# Mutating an antibody Fv against a rubredoxin-like domain

The target is a bacterial rubredoxin-like domain-containing protein.

Target sequence: MKNYQCSKCGTALQSDKTPSAFNCPKGGHHQWTDLGEVGPNNYQCKKCGLLLKSKNTPSAFNCPSGGHHQWTKL

Starting Fv, numbered sequentially along each chain: VH: EVQLVQSGAEVKKPGASVKVSCKASGYTFTSYGMHWVRQAPGQGLEWIGGIDIEDNVIVYRRKFQGRVTMTADTSTSTVYMELSSLRSEDTAVYYCARDPKKLRFDVWGQGTLVTVSS VL: DVQVTQSPSSLSASVGDRVTITCRSSQSQPYDNGKIYLSWYLHKPGKAPQLLIYEVSNRESGVPDRFSGSGSGTDFTLTISSLQPEDFATYYCMQGFEYLSTFGQGTKVEIK

Folding the sequences together gives this model.
């Protein structure tokens, strides 16, 4: 079970597999980024505001607000 | 007969957690999604999140991310919603609702009142 | 995020009246199959919500034919052709979009 986020529209979800690319709200296909394993720790990105539960610090790649995520463990 | 039966009412203190169950019967549990919707006093319906049980995909409304956890137990045909760090604003009736994967909620549980008070 | 706004917030009507409730979604993107997942629900105090209309205009089984849905793009309408005593309730539209669902704020229909 991993956390995914689309770098285009910011939609986040948990899945065992890469989610469907169809029907991105920003047009065309989703661009899913694997943020790492789901786990008990709360992290929030200071840039895009995404809050998620993760085992370790999530991946910094492909923040929807541009550049890299800035994760803070809560 | 298709049925969703929820666990009983809960009274909690601020800062606590609550776990509501939704037991399904009368259909193939894994072929449908399950969603949670709440209604606070004087407010409208609010979607919390959902799980696609077959594909094991879980999505939470951004407002609830980090505080909500949804799980499914296929051996008991039961979906759970746990909400942590409770506040008085979380006082609501919580519903589970079945989705035939067509983004419509065709069967609903009876509702579970969760009261958060000091 | 998809935002869904209903109009009006409340209305008063008499039995036999034609009632119209509108729903506007900030975004509506058809799926690969060309469908829009906009649905309508009835909710009475002390009861679970009830599905009335799905995919804009399809009536759920057992729902009276006085209920109809229409619309396209971002603008949708629920019509009750002749209001009955049992129709006093709060009505919600819901936009299903990809992995997300969003309810409108509701429209309360009261007896005049």
């Amino acid at each position: 079970m991993k956390n995914y986020q689309c770098s285009k529209c910011g939609t986040a979800l948990q899945s065992d597999k890469t989610p469907s690319a169809f029907n991105c709200p920003k047009g065309g296909h989703h661009q899913w980024t694997d943020l790492g394993e789901v786990g008990p720790n709360n992290y929030q990105c200071k840039k895009c505001g995404l809050l998620l539960k993760s085992k370790n610090t999530p991946s910094a790649f492909n923040c929807p607000s541009g550049g890299h995520h800035q994760w803070t463990k809560l | 007969e298709v049925q969703l039966v929820q666990s009983g009412a809960e009274v909690k203190k601020p800062g606590a957690s609550v776990k509501v169950s939704c037991k399904a019967s009368g259909y193939t549990f894994t072929s449908y999604g399950m969603h949670w919707v709440r209604q606070a006093p004087g407010q409208g319906l609010e979607w919390i999140g959902g799980i696609d049980i077959e594909d094991n995909v879980i999505v939470y409304r951004r407002k609830f991310q980090g505080r909500v956890t949804m799980t499914a137990d296929t051996s008991t045909s039961t979906v759970y919603m746990e909400l942590s760090s409770l506040r008085s604003e979380d006082t609501a009736v919580y519903y589970c609702a079945r989705d035939p994967k067509k983004l419509r909620f065709d069967v609903w549980g009876q509702g579970t009142l969760v009261t958060v008070s000091s | 995020d998809v935002q869904v706004t209903q109009s009006p917030s409340s209305l008063s009507a008499s039995v036999g009246d034609r009632v119209t409730i509108t729903c506007r979604s900030s975004q509506s993107q058809p799926y690969d199959n060309g469908k829009i997942y906009l649905s309508w629900y009835l909710h009475k105090p002390g009861k679970a919500p009830q599905l009335l209309i799905y995919e804009v205009s399809n009536r759920e089984s057992g729902v009276p034919d006085r209920f109809s849905g229409s619309g396209s793009g971002t603008d949708f309408t629920l019509t009750i052709s002749s209001l009955q005593p049992e129709d006093f309730a709060t009505y919600y539209c819901m936009q299903g979009f990809e992995y997300l669902s969003t309810f409108g704020q509701g429209t309360k229909v009261e007896i005049k």

Every structure and binding effect described here is a computational prediction, not a measurement.

Step 1. If the binder takes on VL D32S/E98S, its engagement with the target will likely be enhanced. VL E98 only grazes target F22 and N23, whereas the smaller serine rests against P25 and hydrogen-bonds to H30. VL position 32 trades packing on target F22 for a backbone hydrogen bond to N23. Either mutation could account for the gain, and this design becomes the incumbent, the one on which further mutations are made.

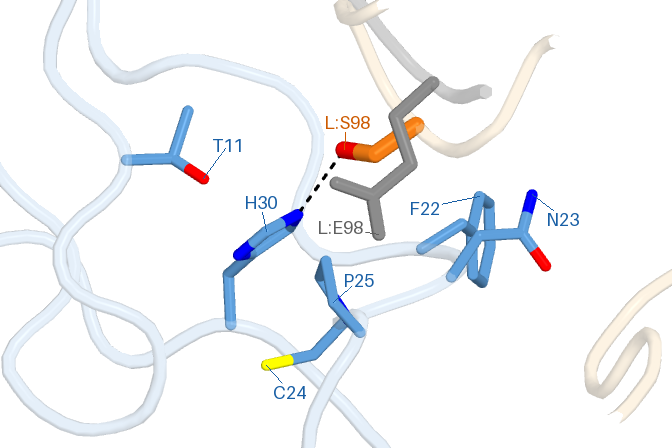
VL E98S near target F22, N23, P25 and H30, with the old side chain gray, the new one orange and target residues blue. The close-ups each come from a single predicted structure, whose polar contacts are dashed; the text follows the consensus of the predictions, so the two can differ.

Step 2. Predicted consequence of VH V57T with VL Y31D/S32E: strengthened binding. Threonine is shaped like valine and keeps the contact with target L13, while its hydroxyl allows a hydrogen bond to S15. VL E32 packs against target F22, and VL position 31 still only brushes N23. Elsewhere, VH D55 gains a salt bridge to target K17, and VH I58 reaches target M1. All three mutations pass into the incumbent.

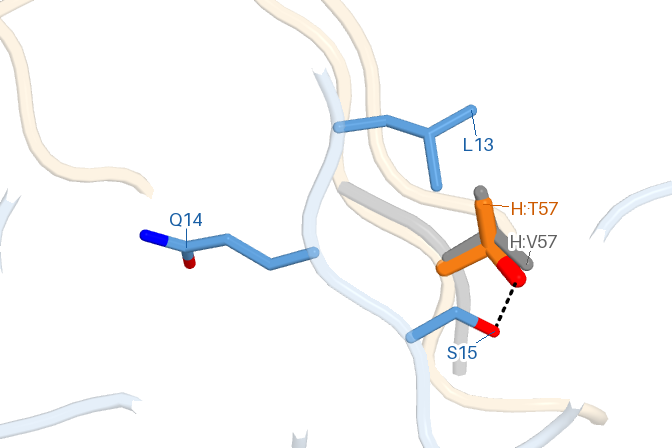
VH V57T with target L13, Q14 and S15.

Step 3. As for VH N56D/I58M with VL L100I, the binder is expected to end up binding worse. VH N56 hydrogen-bonds to target D16; aspartate loses that bond and sets one negative charge beside another, a likely source of the penalty. VH M58 keeps the backbone hydrogen bond to target Q14 and adds packing there, while VL I100 loosens the contact with target T11. The incumbent stays.

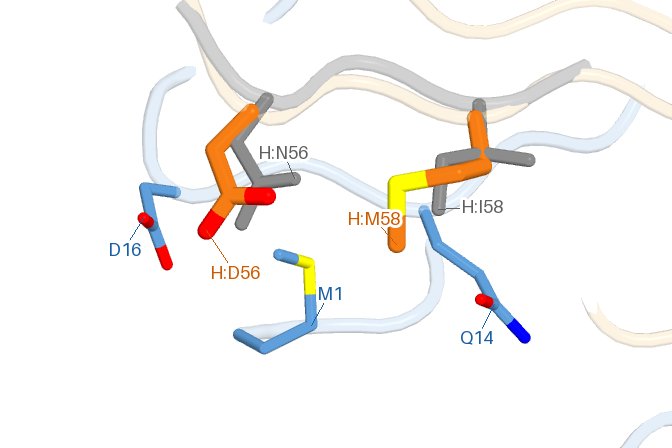
VH N56D/I58M with target M1, Q14 and D16.

Step 4. If VL N33G/Y99M is made, the binder is predicted to bind far worse. VL Y99 lies against target L13, P19, S20 and W32 and hydrogen-bonds to the S20 backbone. Methionine, with neither ring nor hydroxyl, hardly reaches L13. The salt bridge from VH D55 also disappears. VL position 33 has no lasting target contact in either form, so losing the tyrosine is the likelier cause. Neither mutation is kept.

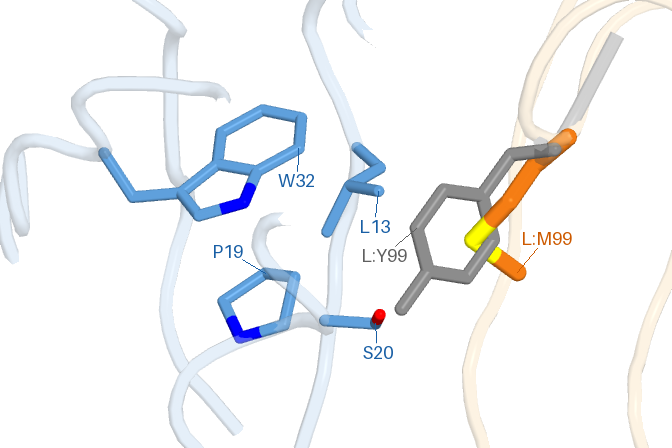
VL Y99M with target L13, P19, S20 and W32.

Step 5. Prediction places VH I58L with VL F97L/Y99R far below the incumbent. Arginine at VL 99 brings a flexible, charged side chain to a largely nonpolar patch and retains only a glancing contact with target L13. VL L97 holds target P25 but loses N23, and the VH D55 salt bridge is lost again. VH L58 preserves the backbone bond to target Q14, which suggests that the trouble lies mainly in VL.

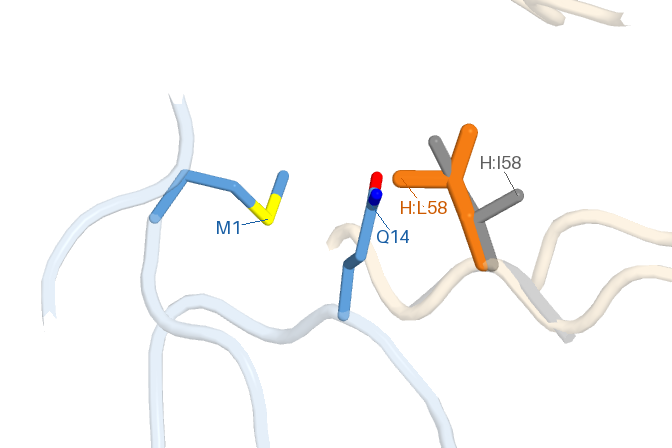
VH I58L with target M1 and Q14.

Step 6. The VL Q29L/E32D/S98T form is predicted to grip the target less tightly. Shortening VL E32 by one methylene replaces its packing on target F22 with faint contacts at N23, G28 and H29. VL T98 hydrogen-bonds to target N23 where serine packs against it, and VL position 29 stays out of steady contact. The VH D55 salt bridge also goes. Lost reach at VL 32 is one plausible cause, and the incumbent stands.

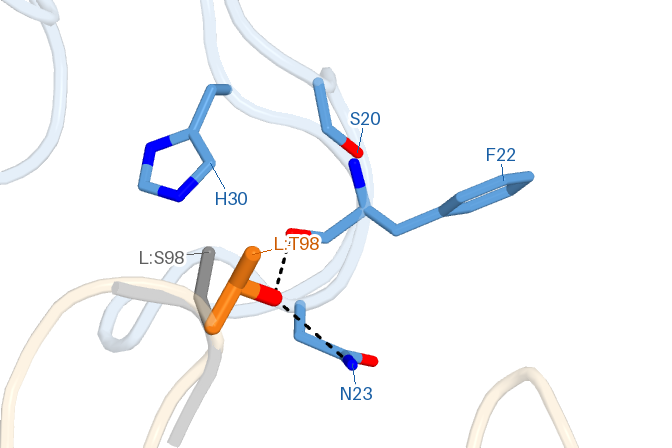
VL S98T with target S20, F22, N23 and H30.

Step 7. If the binder takes on VH T57N with VL S98D, its engagement will likely be greatly impaired. VH N57 still hydrogen-bonds to target S15 but no longer packs against L13 or S15, suggesting that threonine's methyl group matters alongside its hydroxyl. Nearby, VH D55 and I58 lose their packing on target K17 and M1. VL D98 still touches target N23, but adds a charge without gaining a partner. Both mutations are dropped.

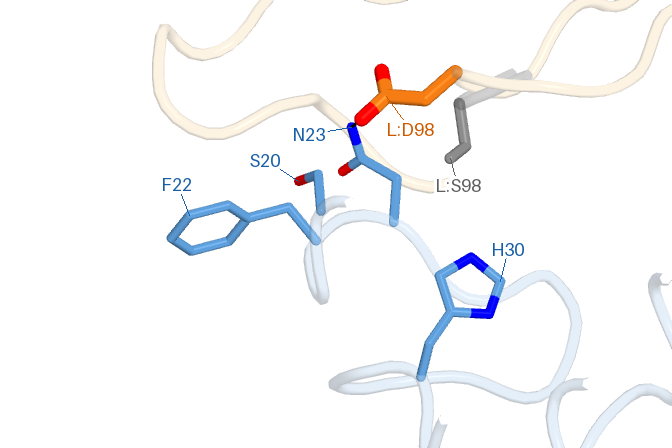
VL S98D with target S20, F22, N23 and H30.

Step 8. Computed consequence of VL Q27Y/F97I/Y99W: weakened binding. Tryptophan at VL 99 keeps the packing on target L13 but gives up P19, S20 and W32, including the hydrogen bond to the S20 backbone. An aromatic ring alone seems not to replace tyrosine. VL Y27 gains packing on target P25 while VL I97 loses it, and the incumbent is unchanged.

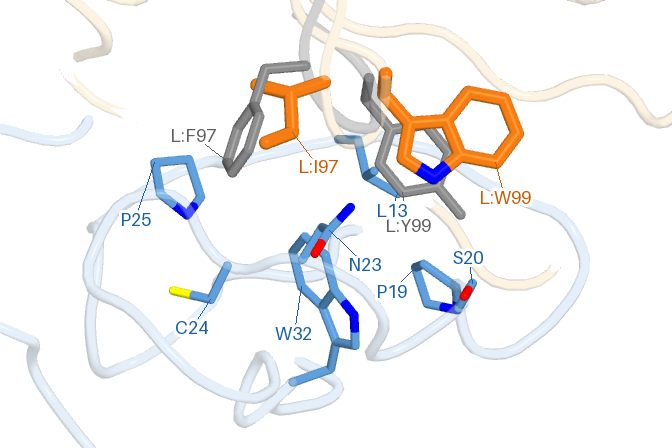
VL F97I/Y99W with target L13, P19, S20, N23, P25 and W32.

Step 9. As for VL Q27W/Y99T, the modelled binder ends up binding much worse. VL W27 spreads across target N23, C24 and P25, but the short VL T99 only skims L13. Packing of VH N56 on target D16 and of VL F97 on target N23 is lost as well. The added surface at VL 27 apparently cannot offset these losses, and the pair is discarded.

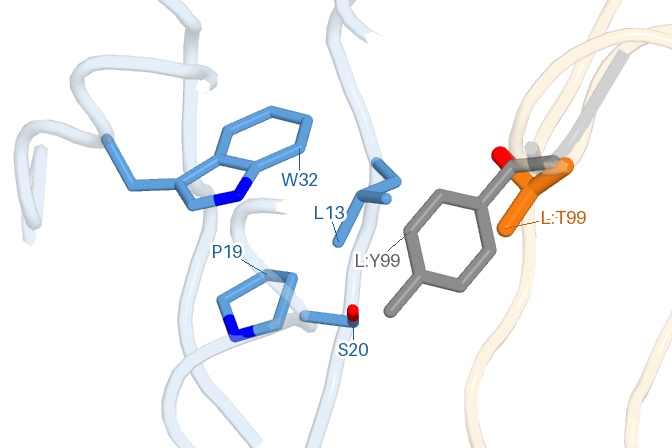
VL Y99T with target L13, P19, S20 and W32.

Step 10. If VH L103R and VL P30L/I36T are made, the binder is expected to bind better. None of these positions touches the target steadily before or after, so their own contacts do not explain the gain. Other residues shift: VL Q27 settles on target P25 and VL E32 gains backbone-mediated hydrogen bonding with N23, although VL Y99 loses its packing on S20. Removing a rigid proline may let the CDR-L1 loop sit differently, but that effect is not isolated. All three mutations join the incumbent.

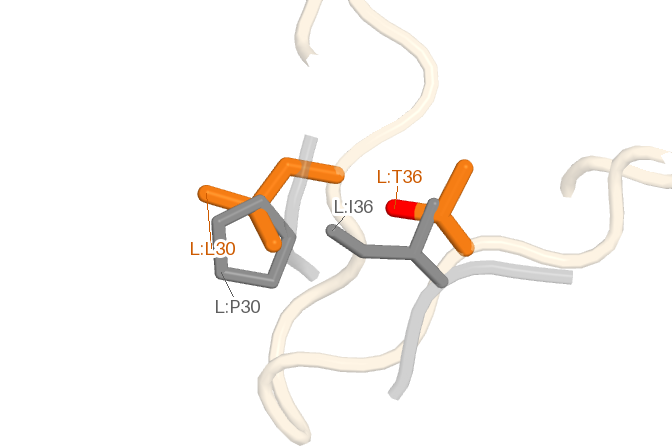
VL P30L/I36T, with no target residue close enough to be drawn.

Step 11. Computation puts VL D31Y/E32D/L100P far below the incumbent. VL E32 now packs against target F22 and N23 and hydrogen-bonds to N23 and H29. The shorter aspartate keeps N23 but loses F22 and H29. VL Y31 contacts target N23 as VL D31 does, and VL P100 gives up a marginal contact with T11. VL Q27 leaves target P25, and VL S98 loses its bond to the N23 backbone, perhaps because the nearby proline constrains CDR-L3.

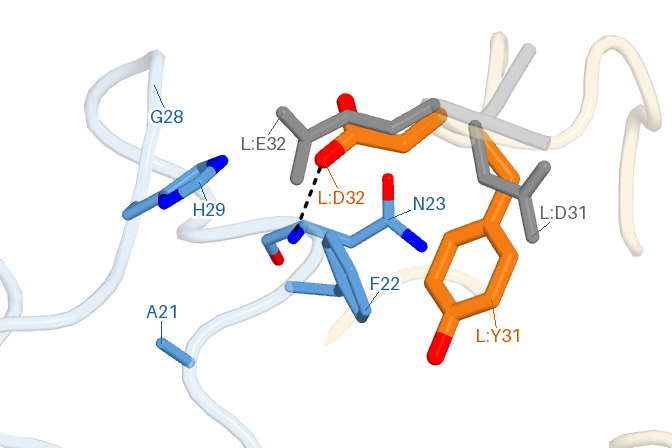
VL D31Y/E32D with target F22, N23, G28 and H29.

Step 12. The VL E32D/S98E form is predicted to grip the target far less tightly. Both mutations restore starting residues. In the incumbent, VL S98 nestles against target N23 and P25 and hydrogen-bonds to H30 and the N23 backbone. Glutamate keeps the H30 bond and N23 packing but loses the rest, while VL D32 merely grazes target F22 and N23. VL Q27, D31 and Y99 also lose packing, which suggests a poorer fit across both loops. The incumbent remains.

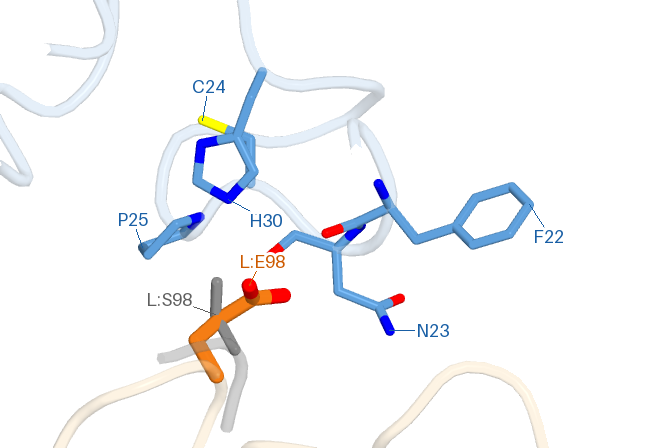
VL S98E with target F22, N23, P25 and H30.

Step 13. If the binder takes on VL F97L/S98T, its engagement will likely be impaired. VL L97 again keeps target P25 and loses N23. VL T98 exchanges serine's contacts for a hydrogen bond to the target F22 backbone, so even an extra methyl group may disturb the fit. VL Y99 regains packing on target S20, but VL D31, VL E32 and VH I58 each lose some contact. Neither mutation is carried forward.

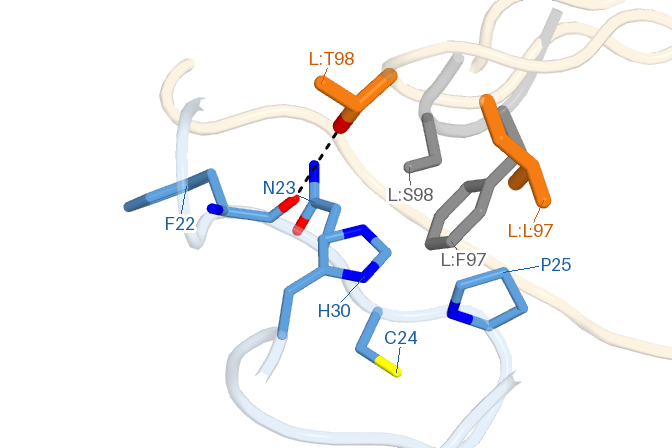
VL F97L/S98T with target F22, N23, P25 and H30.

Step 14. Expected consequence of VH T57I with VL S98Q: greatly weakened binding. VH I57 still meets target L13 but has no hydroxyl to offer S15, the converse of the asparagine in step 7. The longer VL Q98 packs against target N23 and bonds to the F22 backbone, at the cost of P25, H30 and the N23 backbone bond. VH I58 loses target M1, and the incumbent holds.

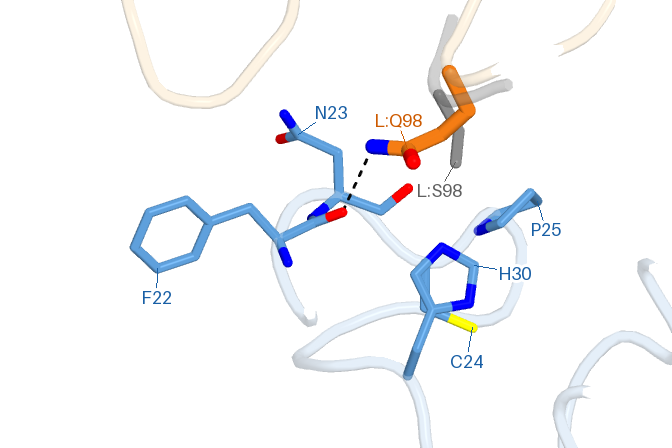
VL S98Q with target F22, N23, P25 and H30.

Step 15. As for VL D31Y/E32D/S98E, the binder is predicted to end up binding far worse. VL E98 turns to target S20 and F22, abandoning N23, P25 and H30. VL D32 touches target F22 without any of glutamate's hydrogen bonding, VL Y31 scarcely reaches N23, and VL F97 loses N23 too. This broad retreat from target N23 is a likely explanation, and the mutations are set aside.

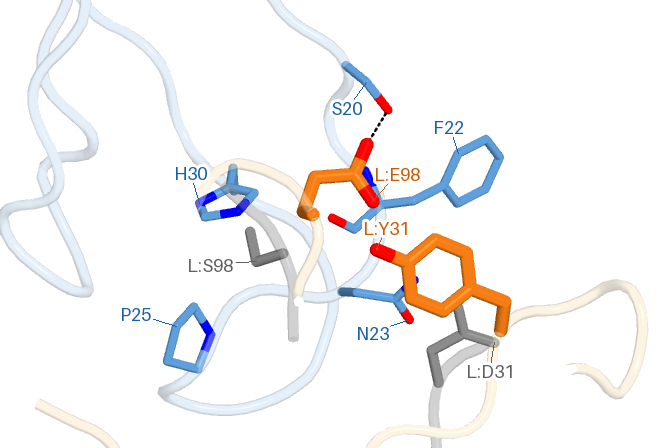
VL D31Y/S98E with target S20, F22, N23, P25 and H30.

Step 16. If VL E32D/F97L/Y99L is made, the modelled binder binds much worse. VL L99 keeps only target W32 among the tyrosine's partners, so hydrophobicity alone appears insufficient. VL D32 retains a backbone bond to target N23 and touches G28, but loses F22 and H29. VL L97 loses target N23, while VL Q27 and VH I58 come away from target P25 and M1. The incumbent is retained.

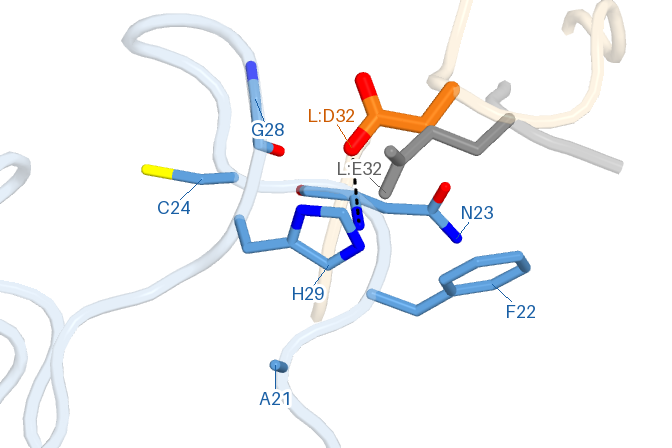
VL E32D with target F22, N23, G28 and H29.

Step 17. Prediction places VL L30P/D31Y below the incumbent. The mutated residues' own contacts say little: VL position 30 has no steady partner, and VL position 31 packs against target N23 either way. However, VL Q27 loses target P25, and VL E32 loses its packing on N23 and its bond to that residue's backbone. This partly undoes step 10 and fits the idea that VL position 30 shapes the loop, although the tyrosine may contribute.

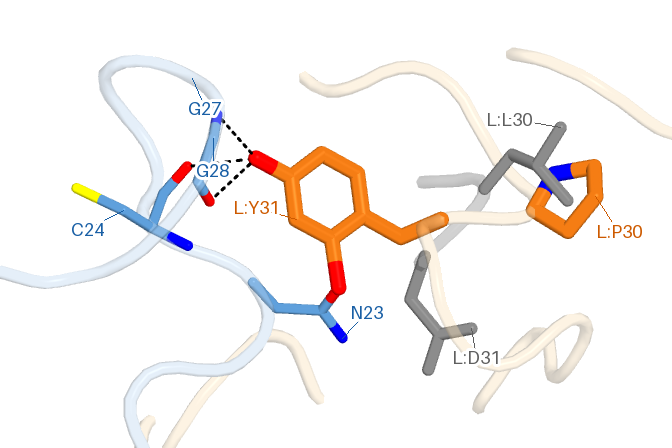
VL L30P/D31Y with target N23, C24, G27 and G28.

Step 18. The form carrying VH N56S/I58S and VL S98I is expected to grip the target far less tightly. Its placement on the target is too uncertain to read new contacts from. The replaced residues engage target M1, Q14 and D16 from VH, and N23, P25 and H30 from VL, so separate parts of the interface may be disturbed at once. The incumbent stays.

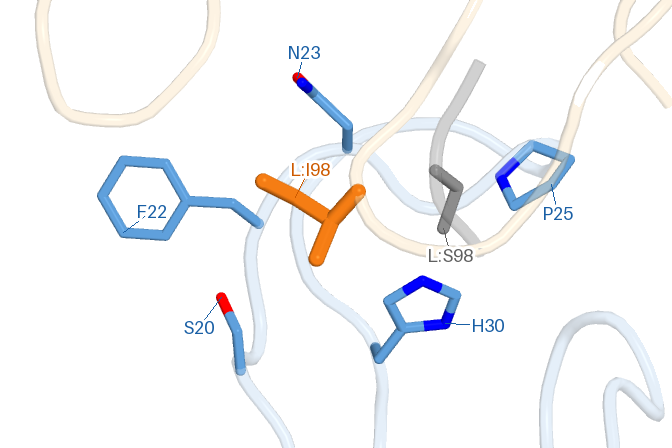
VL S98I with target S20, F22, N23, P25 and H30.

The best design overall is the incumbent from step 10, which carries VH V57T/L103R and VL P30L/Y31D/D32E/I36T/E98S relative to the start. It is predicted to bind far better than the starting Fv, and its interface is modelled with confidence.

Final Fv: VH: EVQLVQSGAEVKKPGASVKVSCKASGYTFTSYGMHWVRQAPGQGLEWIGGIDIEDNTIVYRRKFQGRVTMTADTSTSTVYMELSSLRSEDTAVYYCARDPKKRRFDVWGQGTLVTVSS VL: DVQVTQSPSSLSASVGDRVTITCRSSQSQLDENGKTYLSWYLHKPGKAPQLLIYEVSNRESGVPDRFSGSGSGTDFTLTISSLQPEDFATYYCMQGFSYLSTFGQGTKVEIK

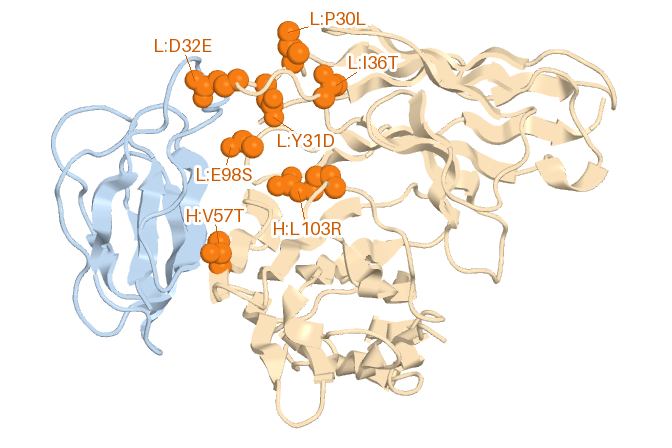
The whole final complex, with the target pale blue, the binder pale orange and the side chains that differ from the start as orange spheres.

What this target wants has to be inferred from recurring patterns, because every step changes several residues. In CDR-L3, the predictions favor tyrosine at VL 99, which covers target L13, P19 and W32 and hydrogen-bonds to the S20 backbone. Every design with methionine, arginine, threonine, leucine or tryptophan there falls behind. They also favor a small, polar serine at VL 98 beside target N23, P25 and H30, and phenylalanine at VL 97 to span N23 and P25.

In CDR-L1, the predictions favor glutamate at VL 32, long enough to engage target F22, N23 and H29 together. Aspartate at VL 31 and leucine at VL 30 accompany the best fit, the leucine probably acting through loop shape. In CDR-H2, they favor threonine at VH 57, which serves both the nonpolar target L13 and the polar S15, and a neutral hydrogen-bond donor, asparagine, at VH 56 beside target D16. VH I58 pairs with target Q14 through the backbone, a bond that also survives with leucine or methionine.

The predictions argue against replacing VL Y99, enlarging or charging VL S98, shortening VL E32 to aspartate, and placing an acid next to target D16. Extra aromatic packing at VL 27 does not rescue the designs that lose the tyrosine.